Interviewer: What is the target?

Designer: It is an anti-sigma B factor antagonist from an unclassified Streptomyces, possibly just one domain of it. The site is a largely helical surface mixing leucines, arginines and a tyrosine.

Interviewer: The target sequence is: MTATPHPHQHQHSPSDERHAAVVTRTDDGDTVTIVVGGRLEWDDAALTVQLSDVDRVTIVDLRELTWADSALLNALLHAQRQLRRTDGHLILRGPLQPVVRRLFDLTGTASYFTFAEAGEDD

The starting binder, a nanobody, is: QVQLVESGGGLVQAGGSLRLSCAASRSISNIDSMGWYRQAPGKQRELVADIVNDRFLLYADSVKGRFTIARDNAKNTAYLQMNSLKPEDTAVYYCNAGRVNSPGEQLWGQGTQVTVSS

Predicted complex (target, then binder):
Amino acid sequence: MTATPHPHQHQHSPSDERHAAVVTRTDDGDTVTIVVGGRLEWDDAALTVQLSDVDRVTIVDLRELTWADSALLNALLHAQRQLRRTDGHLILRGPLQPVVRRLFDLTGTASYFTFAEAGEDD
Amino acid sequence: QVQLVESGGGLVQAGGSLRLSCAASRSISNIDSMGWYRQAPGKQRELVADIVNDRFLLYADSVKGRFTIARDNAKNTAYLQMNSLKPEDTAVYYCNAGRVNSPGEQLWGQGTQVTVSS
Repeated sequence: MTATPHPHQHQHSPSDERHAAVVTRTDDGDTVTIVVGGRLEWDDAALTVQLSDVDRVTIVDLRELTWADSALLNALLHAQRQLRRTDGHLILRGPLQPVVRRLFDLTGTASYFTFAEAGEDD
Repeated sequence: QVQLVESGGGLVQAGGSLRLSCAASRSISNIDSMGWYRQAPGKQRELVADIVNDRFLLYADSVKGRFTIARDNAKNTAYLQMNSLKPEDTAVYYCNAGRVNSPGEQLWGQGTQVTVSS
């Protein structure tokens, strides 16, 4: 039996063959929705790139994000502050997976954001 | 009511430095971020630097390594130290303060002109 893989741990460093989270963006005219899945590591700019020009209500869907570090927080805060130039709002859609929830809990940053997770379809 | 007053702008040669100040007229218990935006003629206002809860420092890529934001909570004041100024830094600089997740409660200053001559 081969060894069990550990895809959710930091041991998958930036040199791992899977280098990027899956990030998709859709725009319905009034709202931008960005879905982030997989592992978002400190050197992955995919989320930052997708957030770089948002100018309206922006939803970042984190339900499929399985791991993240402080780069997630930096990208989200930067986008939230950028949206102030246009009175846009950043909304994070949960529920968060445990490791990601722990990131917000340990850093004390959950209150910095608006969450839409009072049910899976909020 | 609370007002934000910017100061410290002016004319400076390229490569020079300026220090902007933004003072709140009174202590604001519900303010957890202060920052700076700038707007050059014909351009959209852009984020320059922001300090969130004295823990997170945000900078535009174009100013990283040259600008430093700091906050003095005793004086209800934020500072933007701008070093190695370039002509493309020429803009009106606006202070902003508010709660990070409450966009309807933002306070804006009147703006201070920074002009960098080549």

How should we read the results?

Designer: Every structure and outcome here is a model's prediction, plausible but unchecked by measurement. Numbering runs sequentially along each chain, without an antibody scheme. Edits are always in the binder.

Interviewer: The first round is Asp50Ser, in CDR2. What does the aspartate touch?

Designer: It lies against the target's Arg81 and forms a salt bridge with it. With serine, the modelled interface deteriorates. No reliable pose emerges, probably because a short, neutral side chain cannot replace that charge pairing.

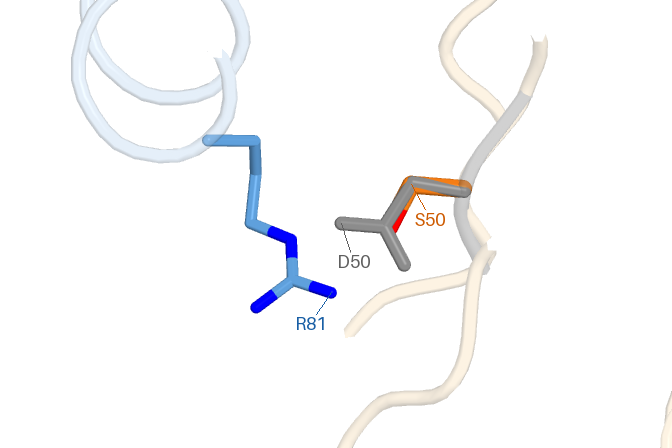
Asp50Ser beside the target's Arg81, with the old side chain gray, the new one orange and target residues blue. These views use one predicted model apiece and draw its polar contacts as dashes; a bond that most other predictions lack is treated as absent in the text.

Interviewer: What about Ser33Ala, in CDR1?

Designer: The serine hydrogen-bonds to the target's Arg81 and Arg84. The predicted effect is positive, so this becomes the working design. Alanine rests against Arg81, the binder's Val100 gains a backbone hydrogen bond to the target's Gln80, and the binder's Asn96 loses its bond to Arg84. A small nonpolar contact may suit this spot better than a hydroxyl.

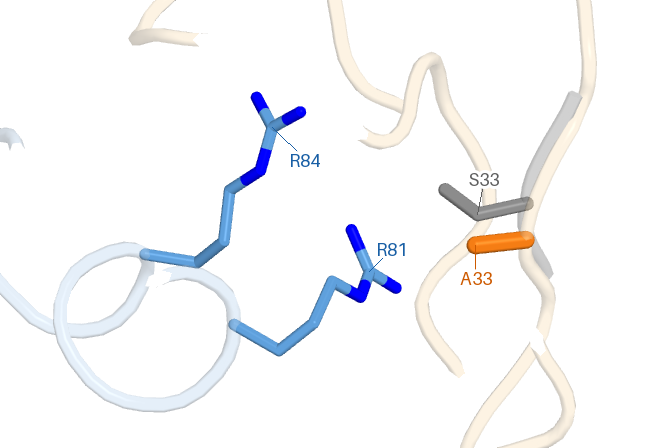
Ser33Ala with the target's Arg81 and Arg84.

Interviewer: And Asn53His, in CDR2?

Designer: The asparagine touches and hydrogen-bonds to the target's Tyr112. Predicted affinity falls sharply, and the model finds no convincing placement. The bulkier ring may not fit where the amide does.

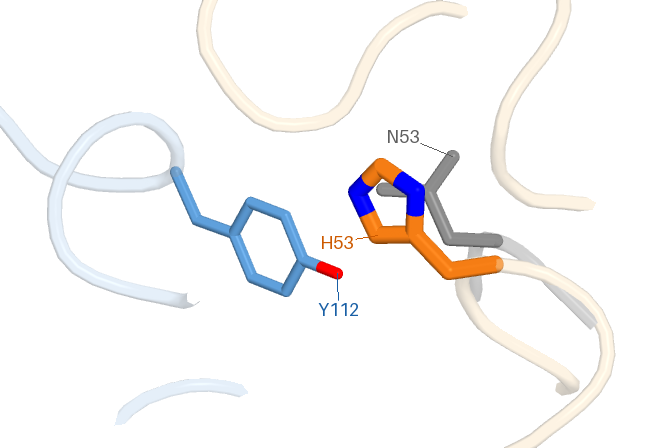
Asn53His with the target's Tyr112.

Interviewer: What does Glu105Asp do in CDR3?

Designer: The glutamate has no lasting contact with the target. The variant scores below the working design and lacks a dependable pose. The contacts don't explain why.

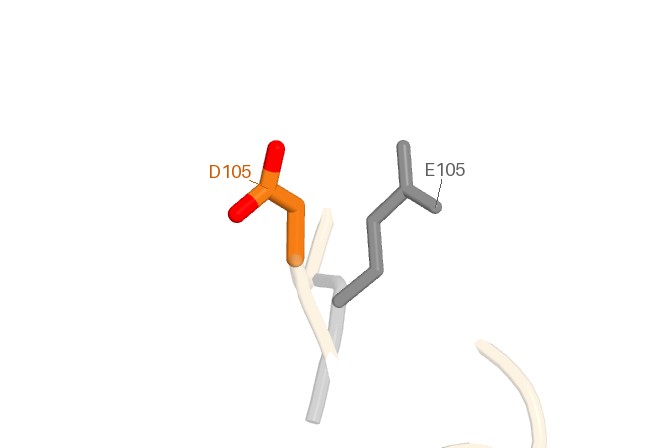
Glu105Asp, with no target residue near enough to draw.

Interviewer: Next come Val52Gln, Asn53Asp and Ser102Asp together.

Designer: In CDR2, Val52 grazes the target's Arg81 and Tyr112, while Asn53 bonds to Tyr112. In CDR3, Ser102 brushes the target's Arg84. The modelled interaction gets much weaker, with no settled pose. This round cannot separate the effects of the three edits.

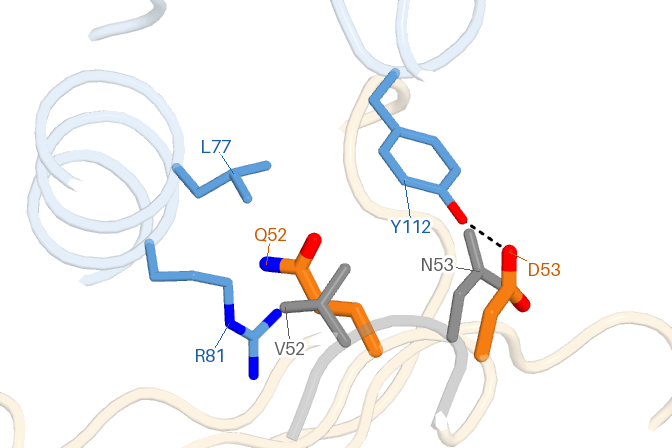
Val52Gln and Asn53Asp with the target's Leu77, Arg81 and Tyr112.

Interviewer: How does Asp50Gln fare?

Designer: It replaces the aspartate paired with the target's Arg81. The predicted effect is strongly negative, and the binder has no reliable position. Glutamine can hydrogen-bond but, like serine, is neutral, which suggests that the negative charge matters here.

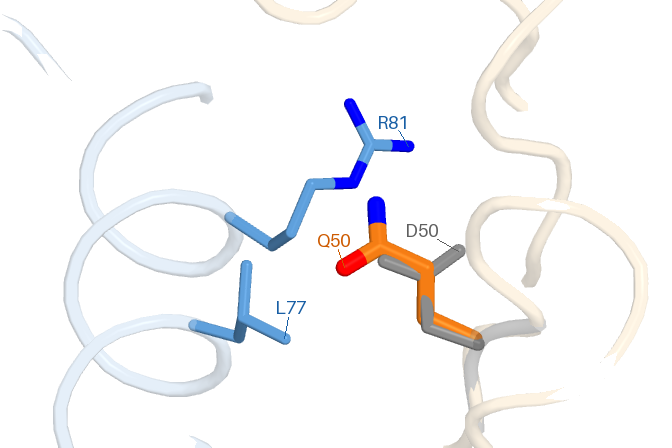
Asp50Gln with the target's Leu77 and Arg81.

Interviewer: And Asp32Glu, in CDR1?

Designer: The aspartate makes no consistent target contact. The modelled interface improves, and the edit joins the working design. Glutamate makes no consistent contact either, so the effect may be indirect. The binder's Arg45 backbone now hydrogen-bonds to the target's Arg85, its Gln106 bonds to the target's Arg81, and its Trp108 meets the target's Arg84. Ala33 loses its contact with Arg81.

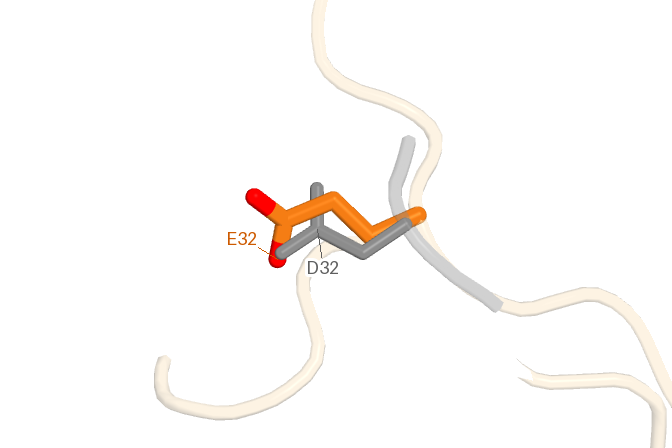
Asp32Glu, with no target residue within drawing range.

Interviewer: What happens with Met34Tyr, Leu58Gln and Tyr59Asn combined?

Designer: Met34, in CDR1, skims the target's Arg81. In CDR2, Leu58 sits against the target's Leu77 and Arg81, and Tyr59 just reaches its His78. This variant scores far below the working design, without a credible pose. Losing the leucine's nonpolar contact could contribute, but the edits are confounded.

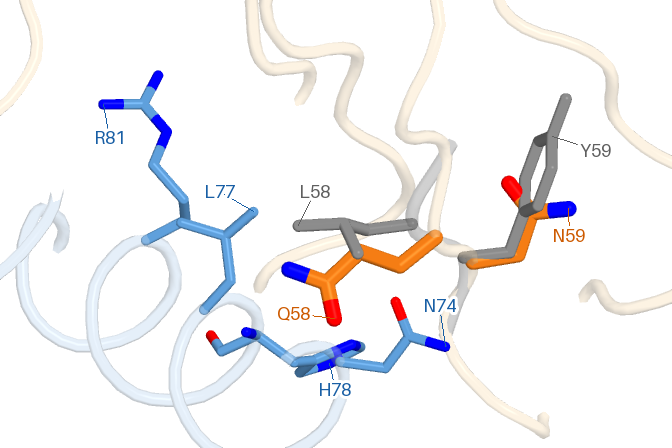
Leu58Gln and Tyr59Asn with the target's Asn74, Leu77, His78 and Arg81.

Interviewer: What about Arg99Gln, in CDR3?

Designer: The arginine only grazes the target's Arg81 and Arg84. Predicted affinity falls. Glutamine still brushes Arg84 and Ala33 regains Arg81, but the binder's Tyr37 and Leu58 lose packing against the target's Arg85 and Arg81, respectively. The cost may lie in those shifts elsewhere.

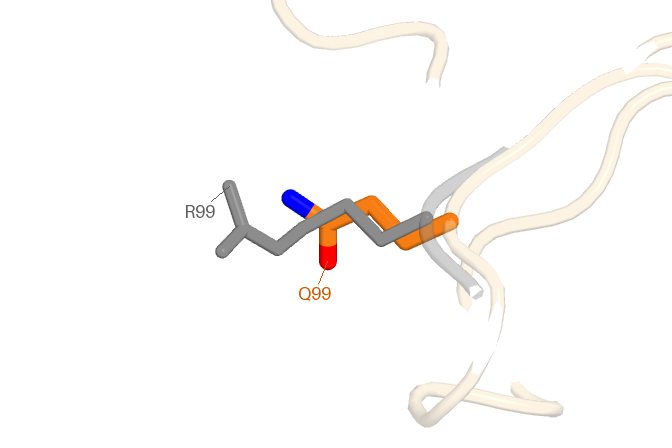
Arg99Gln, with no target residue close enough to show.

Interviewer: And Leu58Phe?

Designer: The leucine nestles against the target's Leu77 and Arg81. The modelled interface deteriorates badly. Phenylalanine contacts the target's His78 instead, while the binder's Arg45, Leu47 and Val100 lose contacts with the target's Arg85, Arg81 and Gln80. The larger ring seems to displace the binder, so being nonpolar is not enough.

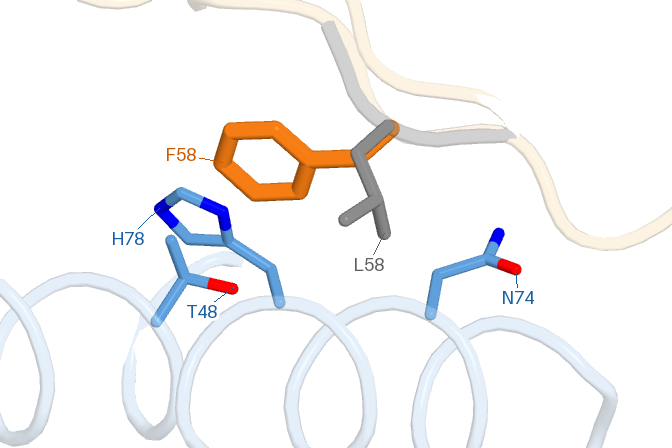
Leu58Phe with the target's Thr48, Asn74 and His78.

Interviewer: What does Asn53Val do?

Designer: It removes the amide that hydrogen-bonds to the target's Tyr112. The modelled interaction gets weaker. Valine touches the tyrosine but cannot make that bond, which is a likely cause. The binder's Ala33, Phe56 and Leu57 gain contacts, while its framework residues Tyr37, Arg45 and Leu47 lose contacts with the target's Arg81 and Arg85.

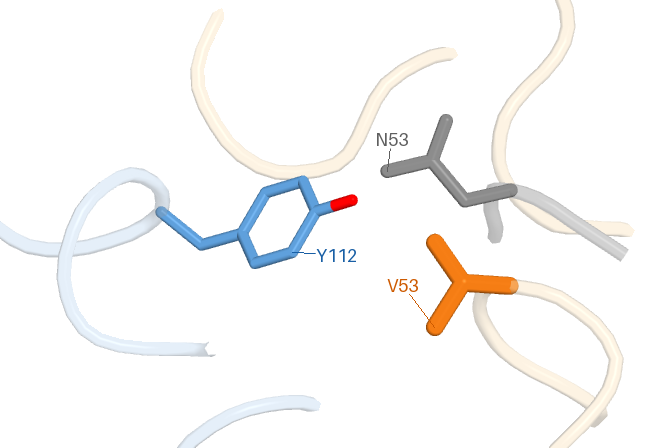
Asn53Val with the target's Tyr112.

Interviewer: Now take Ile31Val, Asn53Asp and Gly104Arg together.

Designer: Ile31 in CDR1 and Gly104 in CDR3 have no stable target contacts, and Asn53 bonds to the target's Tyr112. The variant scores above the working design, so all three edits carry forward. Asp53 keeps the hydrogen bond, while Val31 and Arg104 make no lasting contact. Ala33 returns to the target's Arg81, and Val100 loses its bond to the target's Gln80. No single edit can take the credit, though aspartate at 53 is evidently tolerated in this company.

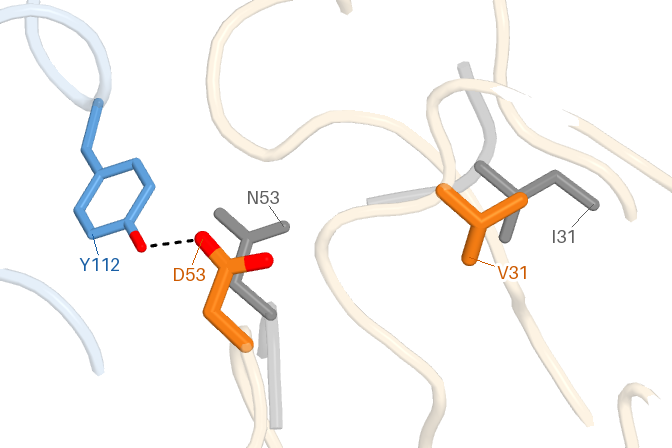
Asn53Asp and Ile31Val with the target's Tyr112.

Interviewer: What about Leu58Gln alone?

Designer: The leucine now rests on the target's Leu77. Predicted affinity drops steeply. Glutamine, like phenylalanine, contacts the target's His78 instead. A polar amide is presumably a poor partner for Leu77, and both substitutions point to leucine's shape and nonpolar character.

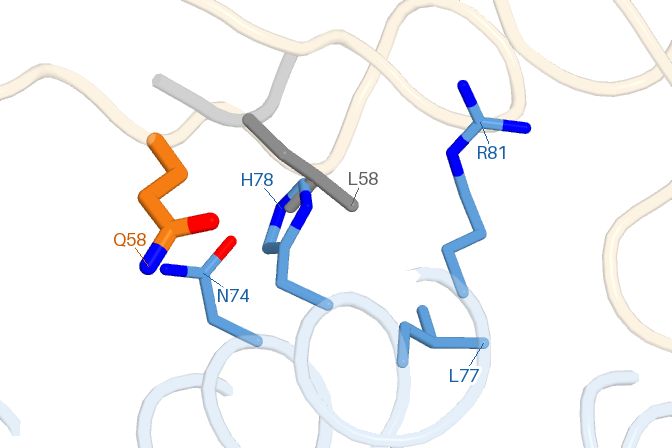
Leu58Gln with the target's Asn74, Leu77, His78 and Arg81.

Interviewer: And Glu32Ile?

Designer: In the current working design, the glutamate lies against the target's Tyr112. The predicted effect is very negative, and no trustworthy pose appears. Both aspartate and glutamate have supported a pose, so a branched, nonpolar side chain may be unsuitable here.

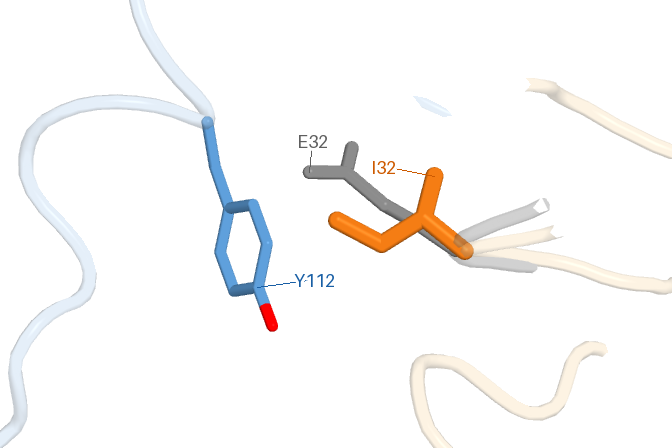
Glu32Ile with the target's Tyr112.

Interviewer: How does Asn101Arg, in CDR3, turn out?

Designer: The asparagine hydrogen-bonds to the target's Gln80, Thr114 and Phe113 backbone, and touches Tyr112 and Phe113. The modelled interface deteriorates. Arginine keeps Tyr112 and Thr114 but loses Gln80 and Phe113, although the binder's Asp53 gains packing on Tyr112. The compact amide probably fits this cluster of partners better than a long, charged side chain.

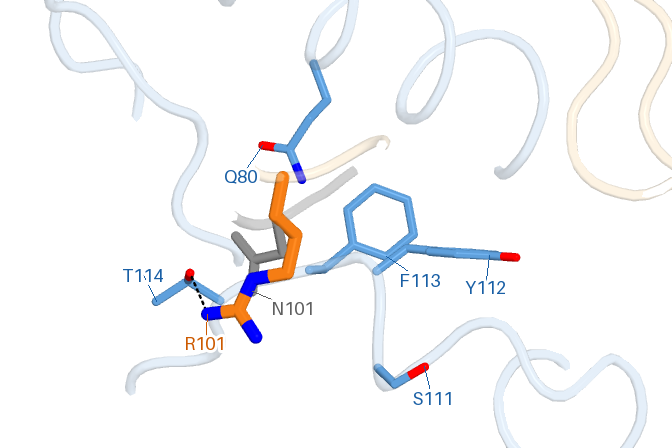
Asn101Arg with the target's Gln80, Ser111, Tyr112, Phe113 and Thr114.

Interviewer: What about Gly35Leu, in CDR1?

Designer: The glycine makes only glancing contact with the target's Arg81. The modelled interaction gets far weaker, with no clear pose. Leucine may fill space that Arg81 needs.

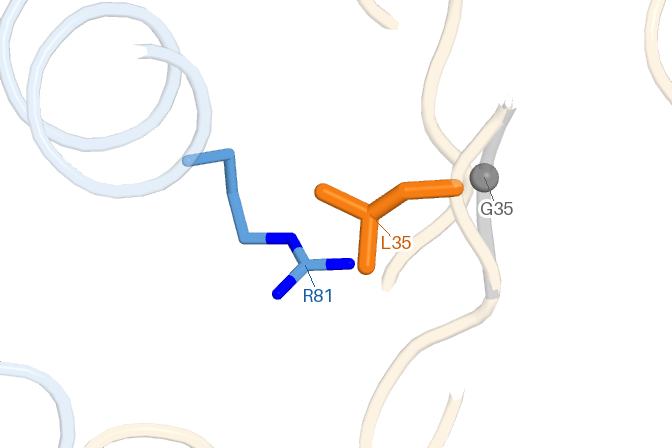
Gly35Leu with the target's Arg81.

Interviewer: And Glu32Asp?

Designer: This restores the starting residue where glutamate leans on the target's Tyr112. Predicted affinity is about unchanged, and the working design keeps glutamate. Aspartate only grazes Tyr112, while the binder's Asp53 gains packing there and its Val100 bonds to the target's Gln80. The binder's Asn101 trades bonds to the target's Phe113 and Thr114 for one to the Ser111 backbone. Glutamate's earlier advantage seems to depend on the surrounding sequence.

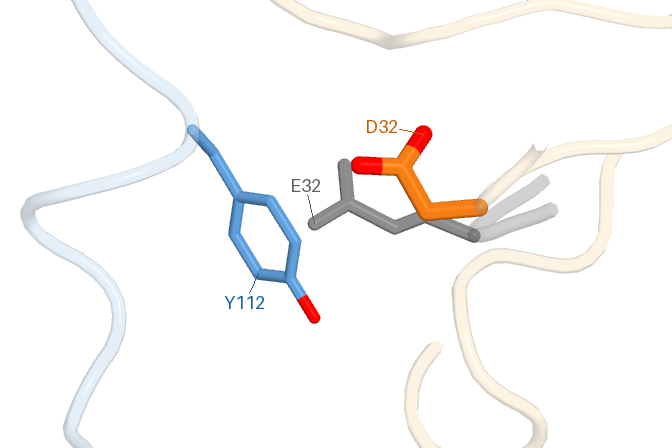
Glu32Asp with the target's Tyr112.

Interviewer: What does Met34Gln do?

Designer: The methionine lightly touches the target's Arg81. The variant scores about level with the working design, so methionine stays. Glutamine touches Arg81 just as lightly, and the binder's Asp53 gains packing on the target's Tyr112. This side chain probably contributes little to the interface.

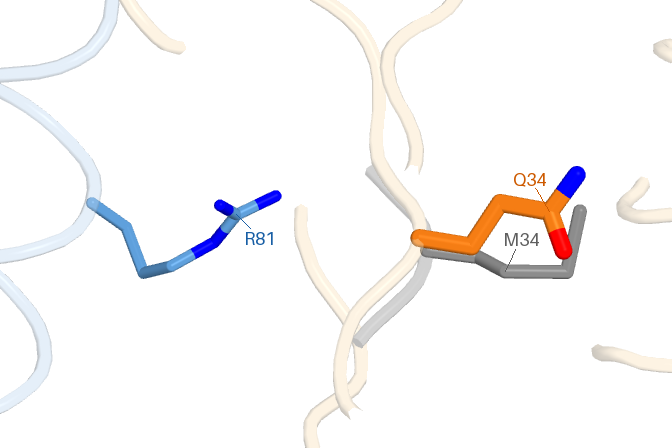
Met34Gln with the target's Arg81.

Interviewer: Which design comes out best?

Designer: The one carrying Ile31Val, Asp32Glu, Ser33Ala, Asn53Asp and Gly104Arg. It scores far above the start, though its predicted interface is only moderately confident.

Its sequence is: QVQLVESGGGLVQAGGSLRLSCAASRSISNVEAMGWYRQAPGKQRELVADIVDDRFLLYADSVKGRFTIARDNAKNTAYLQMNSLKPEDTAVYYCNAGRVNSPREQLWGQGTQVTVSS

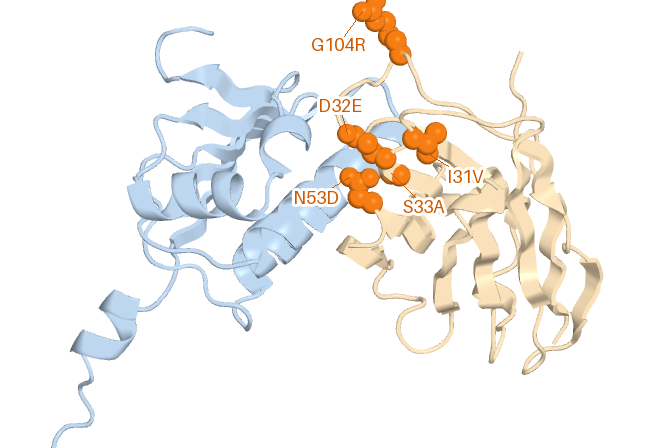
The final complex, with the target pale blue, the binder pale orange and side chains that differ from the start as orange spheres.

Interviewer: So what does this target want from a binder?

Designer: The predictions favor a binder that surrounds the target's Arg81, with an acidic partner at binder position 50, alanine at 33 and glycine at 35. The binder's Tyr37, Leu47, Asn96 and Gln106 also engage that arginine. Its Trp108 and Arg45 lie against the target's Arg84 and Arg85, so the framework matters alongside the loops.

Around the target's Tyr112, they favor a short hydrogen-bonding side chain at binder position 53, an acidic one at 32, and asparagine at 101, which also reaches the target's Gln80, Phe113 and Thr114. The target's Leu77 is best met by leucine at binder position 58, with the binder's Phe56 alongside.

They argue against neutralizing position 50, adding bulk at 35, or placing histidine or valine at 53, phenylalanine or glutamine at 58, isoleucine at 32, or arginine at 101. Even the binder's Arg99 and Glu105, with little or no target contact, are favored over the replacements tried.